# Reading an Antibody Interface One Mutation at a Time

The target is a helicase-associated domain-containing protein from Bacteroidota, and the binder is an antibody Fv. The site poses a mixed chemical problem: positive charge, negative charge and hydrophobic surface lie close together, and a binder must satisfy all three at once.

Structures and binding effects alike were computed from models, and no experiment has yet tested them.

Target sequence: MTQYKIDKLELLGIDWSIYVRPGWEKQYEELVRFKKKNGHCRVPQKFKENKSLANWVSIQRRDKYKLSEEQIEKLNAVGFIWKVLKR

Starting design: VH: EVQLLESGGGVVQPGGSLRLSCAASGFTSRYYEMNWVRQAPGRGLEWVSAILMNPTQTYYADSVKGRFTISRDNSKNTLYLQMNSLRAEDTAVYYCAKNEYDKDSGSSGDAMAYWGQGTLVTVSS VL: DIVMTQSPLSLPVTPGEPASISCRSSQSLLDDDGKIYLDWYLQKPGQSPQLLIYLASNRASGVPDRFSGSGSGTDFTLKISRVEAEDVGVYYCMQSLYAPLTFGQGTRLEIK

Predicted starting complex, target first:
């Protein structure tokens, strides 16, 4: 379910706080698994092992102004990296 | 309307400390990348520090690492720069700046779209 | 640190004439996402800096269309198609791909 469909369901009065985007929580769980395996949240931009997670991470950084307070706090709790600067 | 107001500048001796404040209004600063940028008299711009939406994720210019600390008080919607072990070369006008996103392009281009008027720090014996 | 080199450093211009400012980076500013992390700022006399161009070629909100940005890799250009008196000030390029963020040394645009 896309962000657009989630936004339309919210217009119908559905409780937004429990209706996190259908794929969002699943991808957050993938990020948690990545962190548990690797010790950090630095998902490679071109991550062949899980291209969906890499794309999702990029989208969260791009669209951070659309995130709820709950989503931001969950990302902060896992150590999500908001900006990837090169050295 | 987005507004940023810096304060806390002044005259201090080398080795001294100052804390700069940037009072934000018209937006919730917690949800944005915030920056300090300085300009020595008659000189160009120099980026100093940034703080991200996760306040433990901070960046510093090499010239200030270990001496300056960027922080944010969400209850006051205020950005801070704690400056310790000040040197003459730290003399500058200090600006705070707020990043913004281009919603129309869906771009991750985080550029400093809003700036305060600056506060002057003079380090002189 | 990424060095940003501007040319010219001083640019006297007759009103109504075009102007062009060059910026060169010591490393490519093109990332794997296809975007070029180069911004332009203007500081008018006595004012704070203001954003003109982000991601090499996108005009910031409220910036007149006489301003345009272009470039690739390491070489970038800001153009003003017809200079107006209000365009006077110092122009800075800045890269936002590498830590620390770095500015060019500035180009002072003046009416001659």
């Amino acid at each position: 379910m896309t962000q657009y469909k989630i936004d339309k369901l919210e217009l119908l009065g559905i409780d937004w706080s429990i209706y996190v985007r259908p794929g969002w929580e699943k991808q957050y769980e993938e990020l948690v698994r990545f962190k548990k395996k690797n010790g950090h949240c630095r998902v490679p931009q071109k991550f062949k092992e899980n291209k969906s997670l890499a794309n999702w991470v990029s989208i969260q950084r791009r669209d951070k102004y659309k995130l709820s307070e709950e989503q931001i706090e969950k990302l902060n709790a896992v150590g999500f990296i908001w900006k990837v600067l090169k050295r | 309307e987005v507004q940023l107001l810096e304060s806390g500048g002044g005259v201090v001796q080398p080795g001294g400390s100052l804390r700069l404040s940037c009072a934000a209004s018209g937006f919730t600063s917690r949800y944005y990348e915030m920056n300090w940028v300085r300009q020595a008299p008659g000189r160009g711009l120099e980026w100093v520090s940034a703080i991200l939406m996760n306040p433990t994720q901070t960046y510093y210019a090499d010239s200030v690492k270990g001496r300056f600390t960027i922080s944010r008080d969400n209850s006051k919607n205020t950005l801070y720069l704690q400056m310790n072990s000040l040197r003459a070369e730290d003399t500058a006008v200090y600006y705070c700046a707020k990043n913004e996103y281009d919603k129309d392009s869906g771009s991750s281009g985080d550029a400093m779209a809003y700036w305060g008027q600056g506060t002057l720090v003079t380090v002189s014996s | 640190d990424i060095v940003m080199t501007q040319s010219p450093l001083s640019l006297p211009v007759t009103p109504g004439e075009p102007a062009s400012i060059s910026c060169r980076s010591s490393q490519s500013l093109l990332d794997d996402d296809g975007k070029i992390y180069l911004d332009w700022y203007l500081q008018k006399p006595g004012q704070s800096p203001q954003l003109l161009i982000y991601l090499a070629s996108n005009r910031a909100s409220g910036v007149p269309d006489r301003f345009s940005g272009s470039g690739s890799g390491t070489d970038f250009t800001l153009k003003i198609s017809r200079v107006e008196a209000e365009d006077v000030g110092v122009y800075y390029c800045m890269q936002s791909l590498y830590a620390p963020l770095t500015f060019g040394q500035g180009t002072r645009l003046e009416i001659k």

On the target, Lys64, Lys83, Lys86 and Arg87 are positively charged, Glu69 and Glu73 are negatively charged, and Ile72, Trp82 and Leu85 offer hydrophobic surface. H: marks the binder's heavy chain and L: its light chain, each numbered sequentially rather than by an antibody scheme. Each step mutated the template, meaning the best design so far.

## Step 1: H:M53F

H:Met53, in CDR-H2, packed on target Lys64, Ile72 and Trp82. The mutation put a phenylalanine there.

The variant was predicted to associate with the target more readily than the template, so it became the new template. H:Phe53 kept all three contacts while the modelled pose shifted: H:Glu33 now paired with target Lys64, and H:Tyr31 hydrogen-bonded to target Glu73. A likely reason is that a flat aromatic ring suits this largely hydrophobic patch.

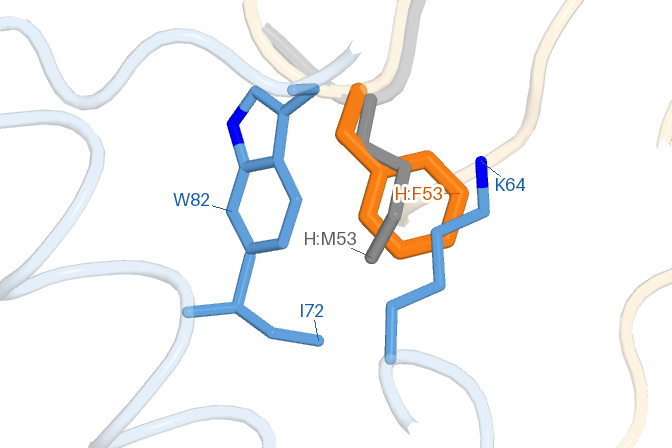
Close-up of H:M53F near target Lys64, Ile72 and Trp82, with the old side chain in gray, the new one in orange and the target's residues in blue. In every panel, a dashed line is a polar contact in that particular model; the discussion ignores those that don't recur across predictions.

## Step 2: H:N54H and H:D110W

Two mutations were made together. H:Asn54, in CDR-H2, packed on target Asn76. H:Asp110, in CDR-H3, formed salt bridges with target Lys64 and Lys83.

With both changes, the binder was predicted to hold the target far more loosely than the template did, and neither was kept. The model could not place either new side chain reliably, so there are no contacts to interpret. Losing a negative charge beside two lysines may have contributed, but the pair cannot be separated here.

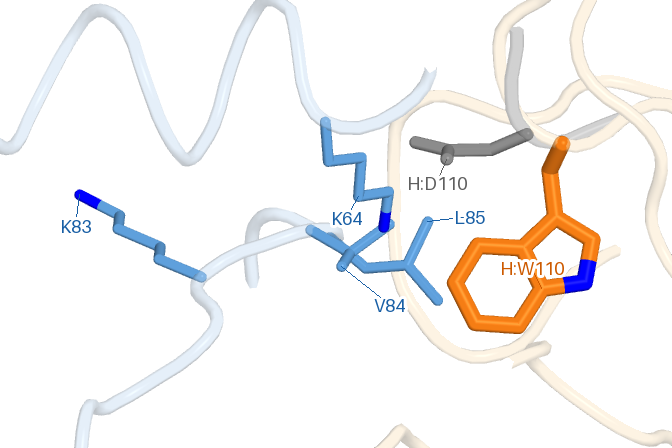
Close-up of H:D110W, with target Lys64, Lys83, Val84 and Leu85 drawn.

## Step 3: H:Y59W and L:Y98A

H:Tyr59, in CDR-H2, hydrogen-bonded to the backbone of target Lys83 and packed on target Leu85. L:Tyr98, in CDR-L3, packed on target Lys86. Both were replaced at once.

Together the mutations were predicted to render the binder much less potent, and the template stayed as it was. Again the new side chains had no dependable placement. The result says nothing about how the blame divides.

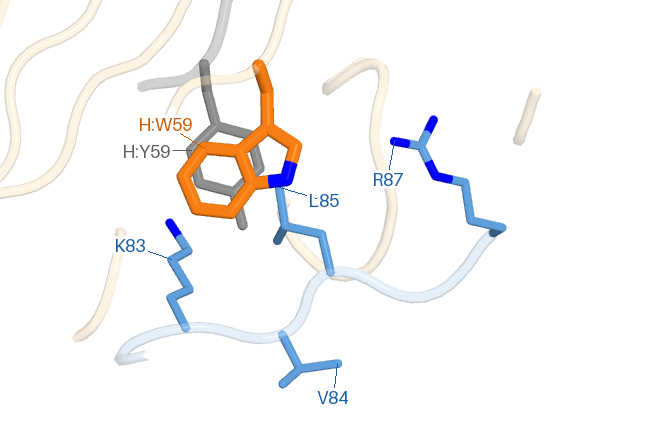
Close-up of H:Y59W, with target Lys83, Val84, Leu85 and Arg87 drawn.

## Step 4: L:S96V

L:Ser96, in CDR-L3, only grazed target Leu85. Valine replaced its small polar side chain with a hydrophobic one.

The variant was expected to surpass the template in binding the target, and L:Val96 was carried forward. Yet the new side chain also did no more than graze target Leu85. The one recorded gain was nearby, where L:Tyr98 now packed on target Arg87 as well. The contacts do not really explain the predicted improvement.

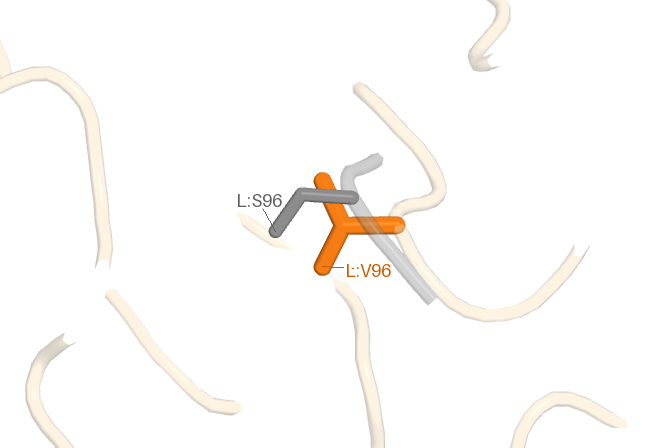
Close-up of L:S96V, where no target residue is close enough to be drawn.

## Step 5: H:F53V

This step returned to H:Phe53, which now packed on target Lys64, Tyr65, Ile72 and Trp82. Valine is hydrophobic too, but smaller and not aromatic.

The bottom line on H:F53V was poorer predicted binding, so H:Phe53 stayed. H:Val53 reached only target Lys64 and Trp82. H:Tyr31 lost its hydrogen bond to target Glu73, and H:Glu33 its salt bridge with target Lys64. The smaller side chain probably covers too little of the patch.

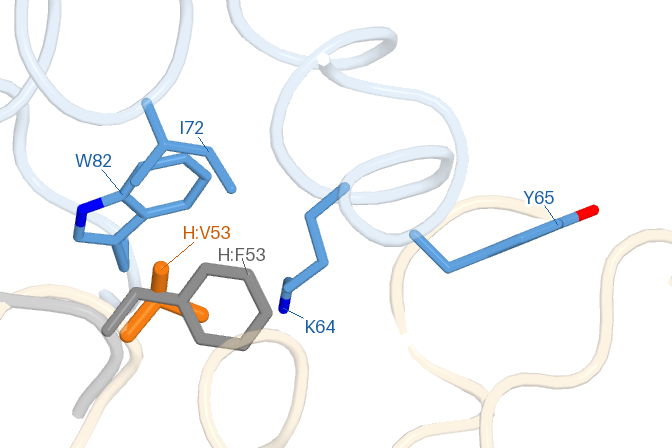
Close-up of H:F53V, with target Lys64, Tyr65, Ile72 and Trp82 drawn.

## Step 6: H:Y59W

One mutation from step 3 was now tried alone. H:Tyr59 still hydrogen-bonded to the backbone of target Lys83 and packed on target Leu85.

In silico, H:Y59W should lower affinity for the target by a large margin, and it was rejected. H:Trp59 packed on target Lys83 and Leu85, but the hydrogen bond was gone. H:Tyr31 also lost its contacts with target Glu69 and Glu73. Probably the added aromatic bulk did not make up for the lost polar contact.

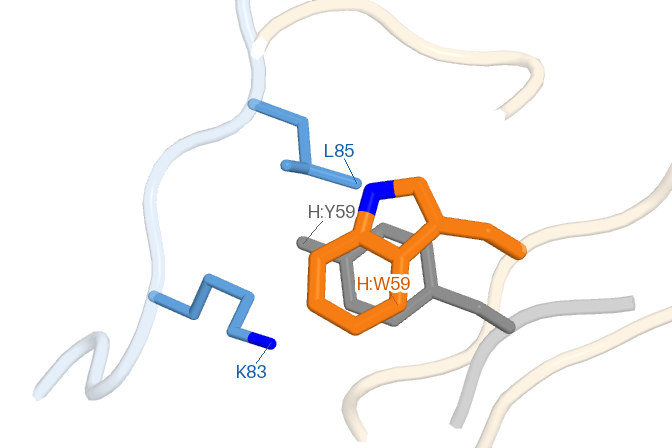
Close-up of H:Y59W, with target Lys83 and Leu85 drawn.

## Step 7: L:Y98E

L:Tyr98 packed on target Lys86 and Arg87. Glutamate would place a negative charge beside these two positive residues, at the cost of the aromatic ring.

The variant was predicted to associate with the target far less readily than the template, which was retained. L:Glu98 packed on target Lys86 alone. L:Asp31 lost its salt bridge with that lysine, and L:Leu97 lost both its packing and its backbone hydrogen bond there. Charge probably could not replace the tyrosine's broad aromatic surface.

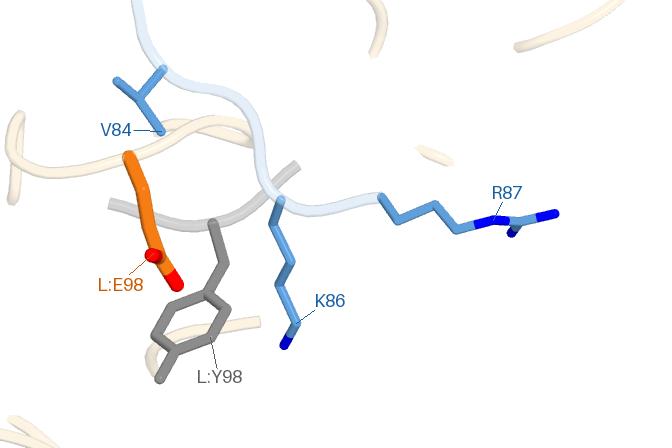
Close-up of L:Y98E, with target Val84, Lys86 and Arg87 drawn.

## Step 8: H:Y31H and H:E100D

H:Tyr31, in CDR-H1, packed on target Glu69 and Ile72 and hydrogen-bonded to target Glu73. H:Glu100, in CDR-H3, only grazed target Tyr65. Both were changed together.

With the pair, the binder was predicted to hold the target more tightly than the template did, and both mutations were carried forward. H:His31 hydrogen-bonded to target Glu69 and still packed on target Ile72, while H:Asp100 merely grazed target Tyr65. H:Arg30 gained packing and a backbone hydrogen bond at target Glu69. Histidine, polar and sometimes positively charged, plausibly suits this acidic edge, though the pair alone cannot prove it.

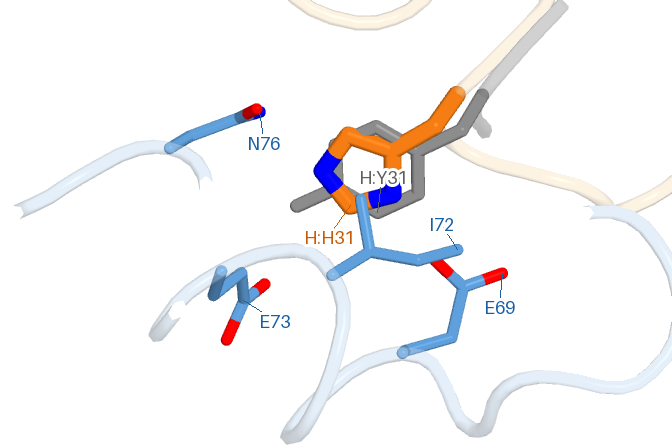
Close-up of H:Y31H, with target Glu69, Ile72, Glu73 and Asn76 drawn.

## Step 9: L:A99Y

L:Ala99, in CDR-L3, packed on target Leu85 and shared a backbone-to-backbone hydrogen bond with target Lys86. Tyrosine is far larger.

L:A99Y was predicted to render the binder much less potent, and L:Ala99 stayed. L:Tyr99 packed on target Lys83 and Leu85, but the backbone hydrogen bonds to target Lys86 from both L:99 and L:Leu97 disappeared. The added bulk probably keeps the loop from sitting close.

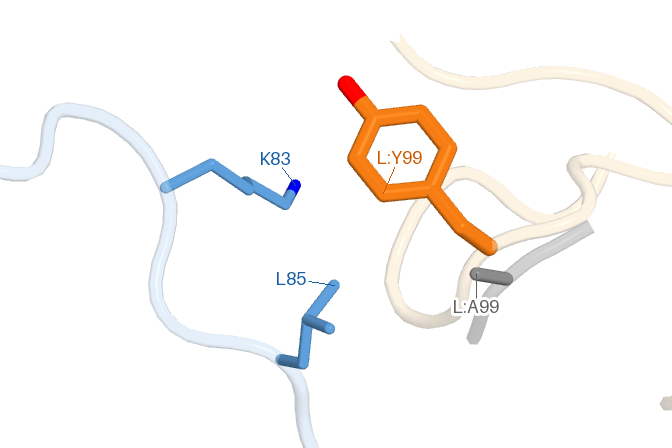
Close-up of L:A99Y, the old binder laid onto the new pose, with target Lys83 and Leu85 drawn.

## Step 10: H:L52D and H:Y59M

H:Leu52, in CDR-H2, packed on target Trp82 and Lys83. H:Tyr59 kept its hydrogen bond to the backbone of target Lys83 and its packing on target Leu85. Both were mutated.

The double variant was expected to fall far short of the template, which was kept. H:Asp52 packed only on target Trp82, and H:Met59 only on target Leu85. Methionine's side chain cannot replace the tyrosine hydroxyl's hydrogen bond, a probable part of the loss, but the two effects remain tangled.

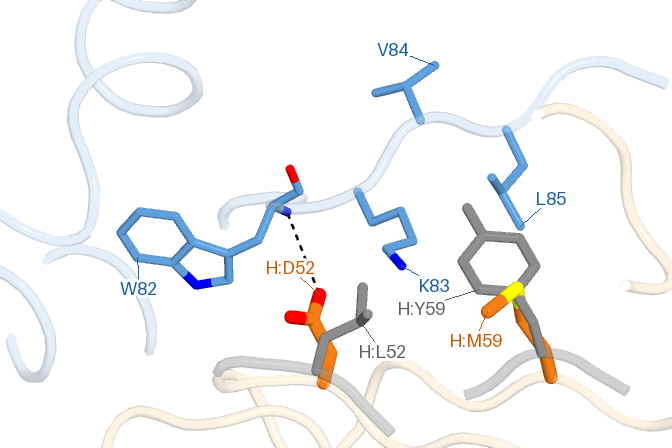
Close-up of H:L52D and H:Y59M, with target Trp82, Lys83, Val84 and Leu85 drawn.

## Step 11: H:N54T

H:Asn54 packed on target Asn76. Threonine is similar in size and still polar.

The bottom line on H:N54T was much poorer predicted binding, so H:Asn54 stayed. Locally the interface looked richer, with H:Thr54 packing on target Asn76 and hydrogen-bonding to target Asn76 and Trp82. Elsewhere, H:Leu52 lost its packing on target Trp82, and H:Asp110 its hydrogen bond to target Tyr65. These losses may matter, but the contacts do not clearly account for so large a drop.

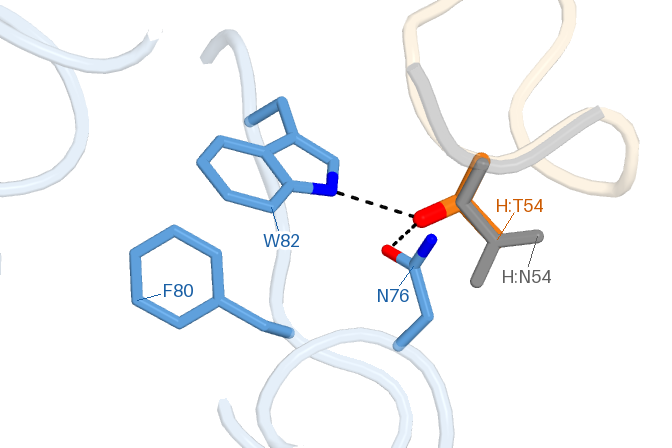
Close-up of H:N54T, with target Asn76, Phe80 and Trp82 drawn.

## Step 12: H:H31Y

This step reversed half of step 8 and left H:Asp100 in place. H:His31 hydrogen-bonded to target Glu69 and packed on target Ile72.

In silico, H:H31Y should lower affinity for the target, and H:His31 was retained. H:Tyr31 again packed on target Glu69 and Ile72 and hydrogen-bonded to target Glu73, but H:Arg30 lost its packing and backbone hydrogen bond at target Glu69. With H:Asp100 present, then, histidine is the favored residue, probably because it is more compatible with the acidic surroundings.

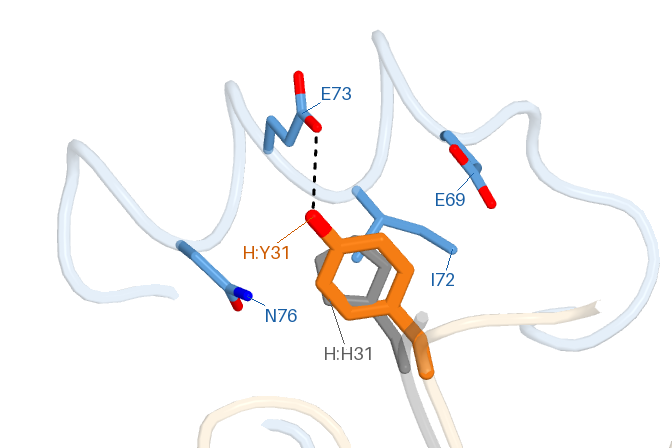
Close-up of H:H31Y, with target Glu69, Ile72, Glu73 and Asn76 drawn.

## Step 13: L:L97N

L:Leu97, in CDR-L3, packed on target Lys86 and shared a backbone-to-backbone hydrogen bond with it. Asparagine swapped a hydrophobic side chain for a polar one.

The variant was predicted to associate with the target less readily than the template, and it was not adopted. L:Asn97 showed the same contacts, so they do not explain the decline. Reduced hydrophobicity is one possible cause.

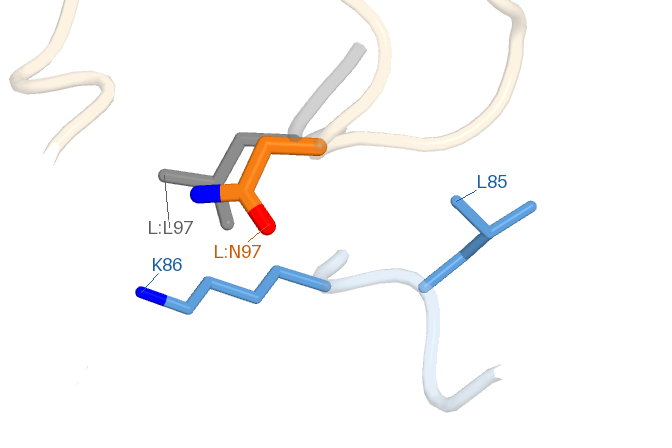
Close-up of L:L97N, with target Leu85 and Lys86 drawn.

## Step 14: H:D110Q

H:Asp110 now formed a salt bridge with target Lys64, and also packed on and hydrogen-bonded to target Tyr65. Glutamine is polar but uncharged.

With H:D110Q, the binder was predicted to hold the target more loosely than the template did, and the aspartate stayed. H:Gln110 hydrogen-bonded to target Lys64 and packed on target Lys64 and Tyr65. The missing negative charge is the likeliest reason.

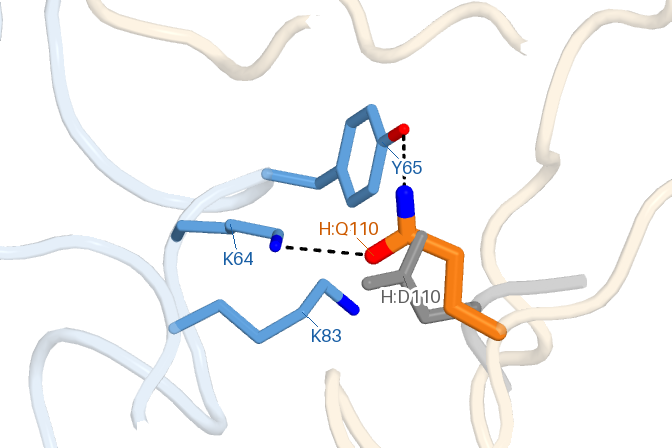
Close-up of H:D110Q, with target Lys64, Tyr65 and Lys83 drawn.

## Step 15: H:G109E

H:Gly109, in CDR-H3, grazed target Tyr65. Glutamate added both a side chain and a negative charge.

H:G109E was predicted to render the binder much less potent, and the glycine was kept. H:Glu109 found no lasting target contact. Nearby, H:Glu33 lost its salt bridge with target Lys64, and H:Asp110 its hydrogen bond to target Tyr65. The new side chain may have disturbed its neighbors.

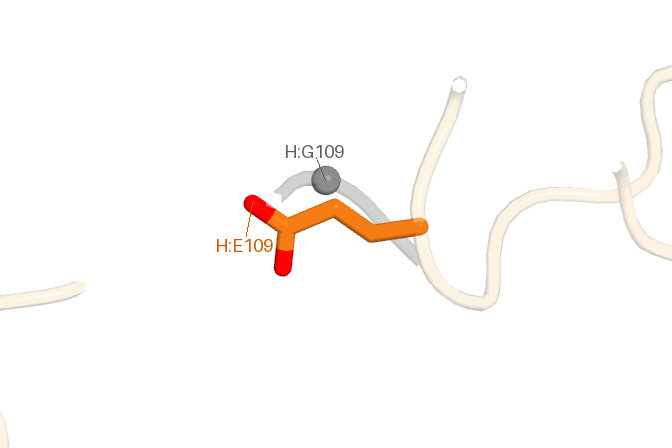
Close-up of H:G109E, where no target residue is close enough to be drawn.

## Step 16: H:N54Q

H:Asn54 packed on target Asn76. Glutamine keeps the amide group but is longer.

The variant was expected to fall far short of the template in binding the target, so H:Asn54 remained. H:Gln54 still packed on target Asn76, and the contacts give no explanation. The extra length may be poorly accommodated.

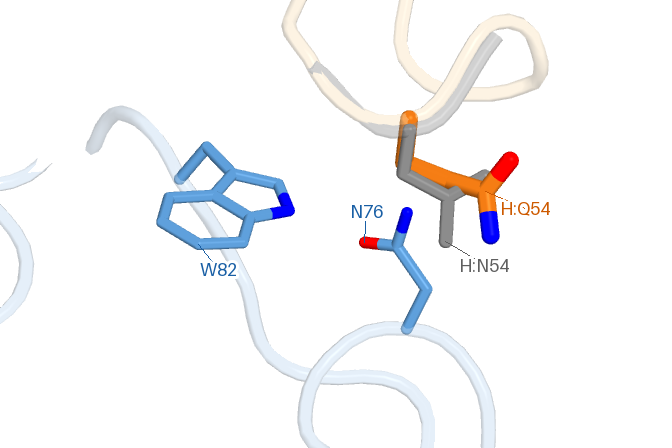
Close-up of H:N54Q, with target Asn76 and Trp82 drawn.

## Step 17: H:Y101I

H:Tyr101, in CDR-H3, packed on target Tyr65. Isoleucine is hydrophobic but has neither ring nor hydroxyl.

The bottom line on H:Y101I was predicted binding essentially unaffected, and the template kept its tyrosine. H:Ile101 also packed on target Tyr65, which suggests that hydrophobic contact is enough here.

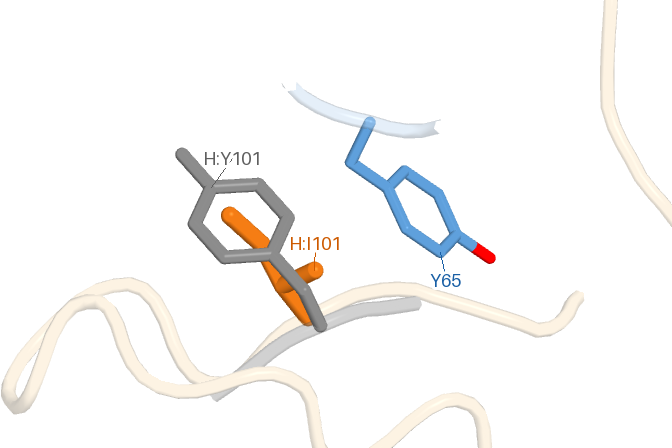
Close-up of H:Y101I, with target Tyr65 drawn.

## Step 18: L:Y98N

L:Tyr98 packed on target Lys86 and Arg87. Asparagine is smaller, polar and uncharged.

In silico, L:Y98N should lower affinity for the target substantially, and the tyrosine stayed. L:Asn98 only grazed target Val84 and Arg87. L:Leu97 lost its contacts with target Lys86, and L:Ala99 its packing on target Leu85. Loss of the large aromatic surface is the probable cause.

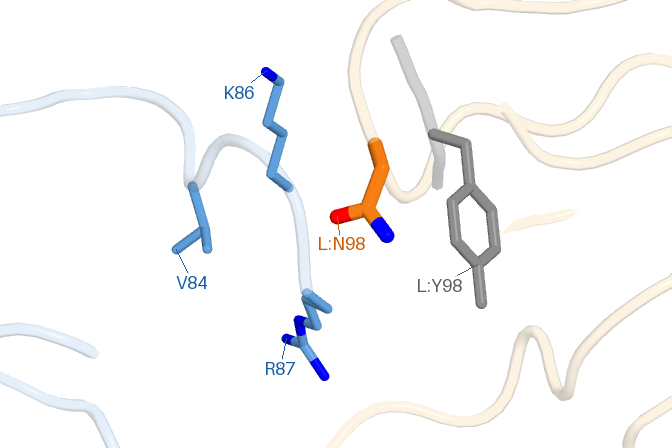
Close-up of L:Y98N, with target Val84, Lys86 and Arg87 drawn.

## The final design

The best design was the template from step 8, carrying H:M53F, L:S96V, H:Y31H and H:E100D. It was predicted to bind far better than the starting design.

Final design: VH: EVQLLESGGGVVQPGGSLRLSCAASGFTSRHYEMNWVRQAPGRGLEWVSAILFNPTQTYYADSVKGRFTISRDNSKNTLYLQMNSLRAEDTAVYYCAKNDYDKDSGSSGDAMAYWGQGTLVTVSS VL: DIVMTQSPLSLPVTPGEPASISCRSSQSLLDDDGKIYLDWYLQKPGQSPQLLIYLASNRASGVPDRFSGSGSGTDFTLKISRVEAEDVGVYYCMQVLYAPLTFGQGTRLEIK

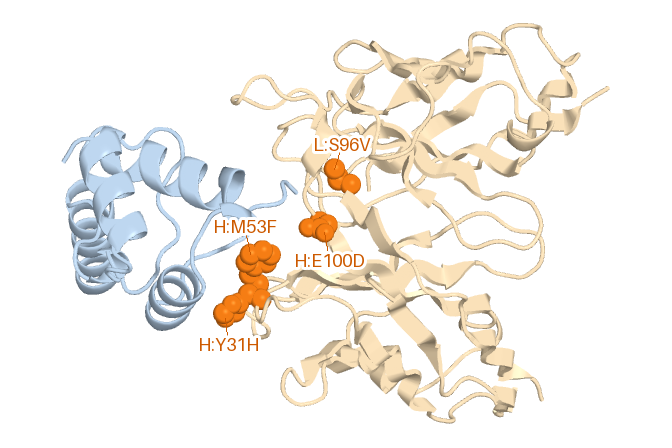
The whole final complex, with the target in pale blue, the binder in pale orange and the side chains that differ from the start as orange spheres.

## What this target wants from a binder

The predictions favor a large aromatic side chain at H:53, where phenylalanine did better than methionine or valine against target Ile72 and Trp82. At H:59 they favor tyrosine, which combines packing with a hydrogen bond to the backbone of target Lys83; tryptophan fared much worse alone, and methionine did so alongside H:L52D. That same pair hints, no more, that H:52 should stay hydrophobic.

Charge needs matching. In the models, an acid at H:110 suits target Lys64, and histidine at H:31 suits the edge near target Glu69. At L:98, however, tyrosine's surface seemed to matter more than charge: glutamate and asparagine were both predicted to be much worse beside target Lys86 and Arg87.

Close to target Leu85 and Lys86, the predictions favor a small residue at L:99 and leucine at L:97. They also favor keeping H:Gly109 and H:Asn54, where even the modest changes to threonine or glutamine looked costly for reasons the contacts leave unclear. H:101 appears to tolerate either tyrosine or isoleucine. Valine at L:96 was predicted to help without a visible cause, and the separate contribution of H:E100D remains unknown.

The predictions advise against bulk at L:99, against losing aromatic surface at H:53 and L:98, and against assuming that an added contact improves predicted binding.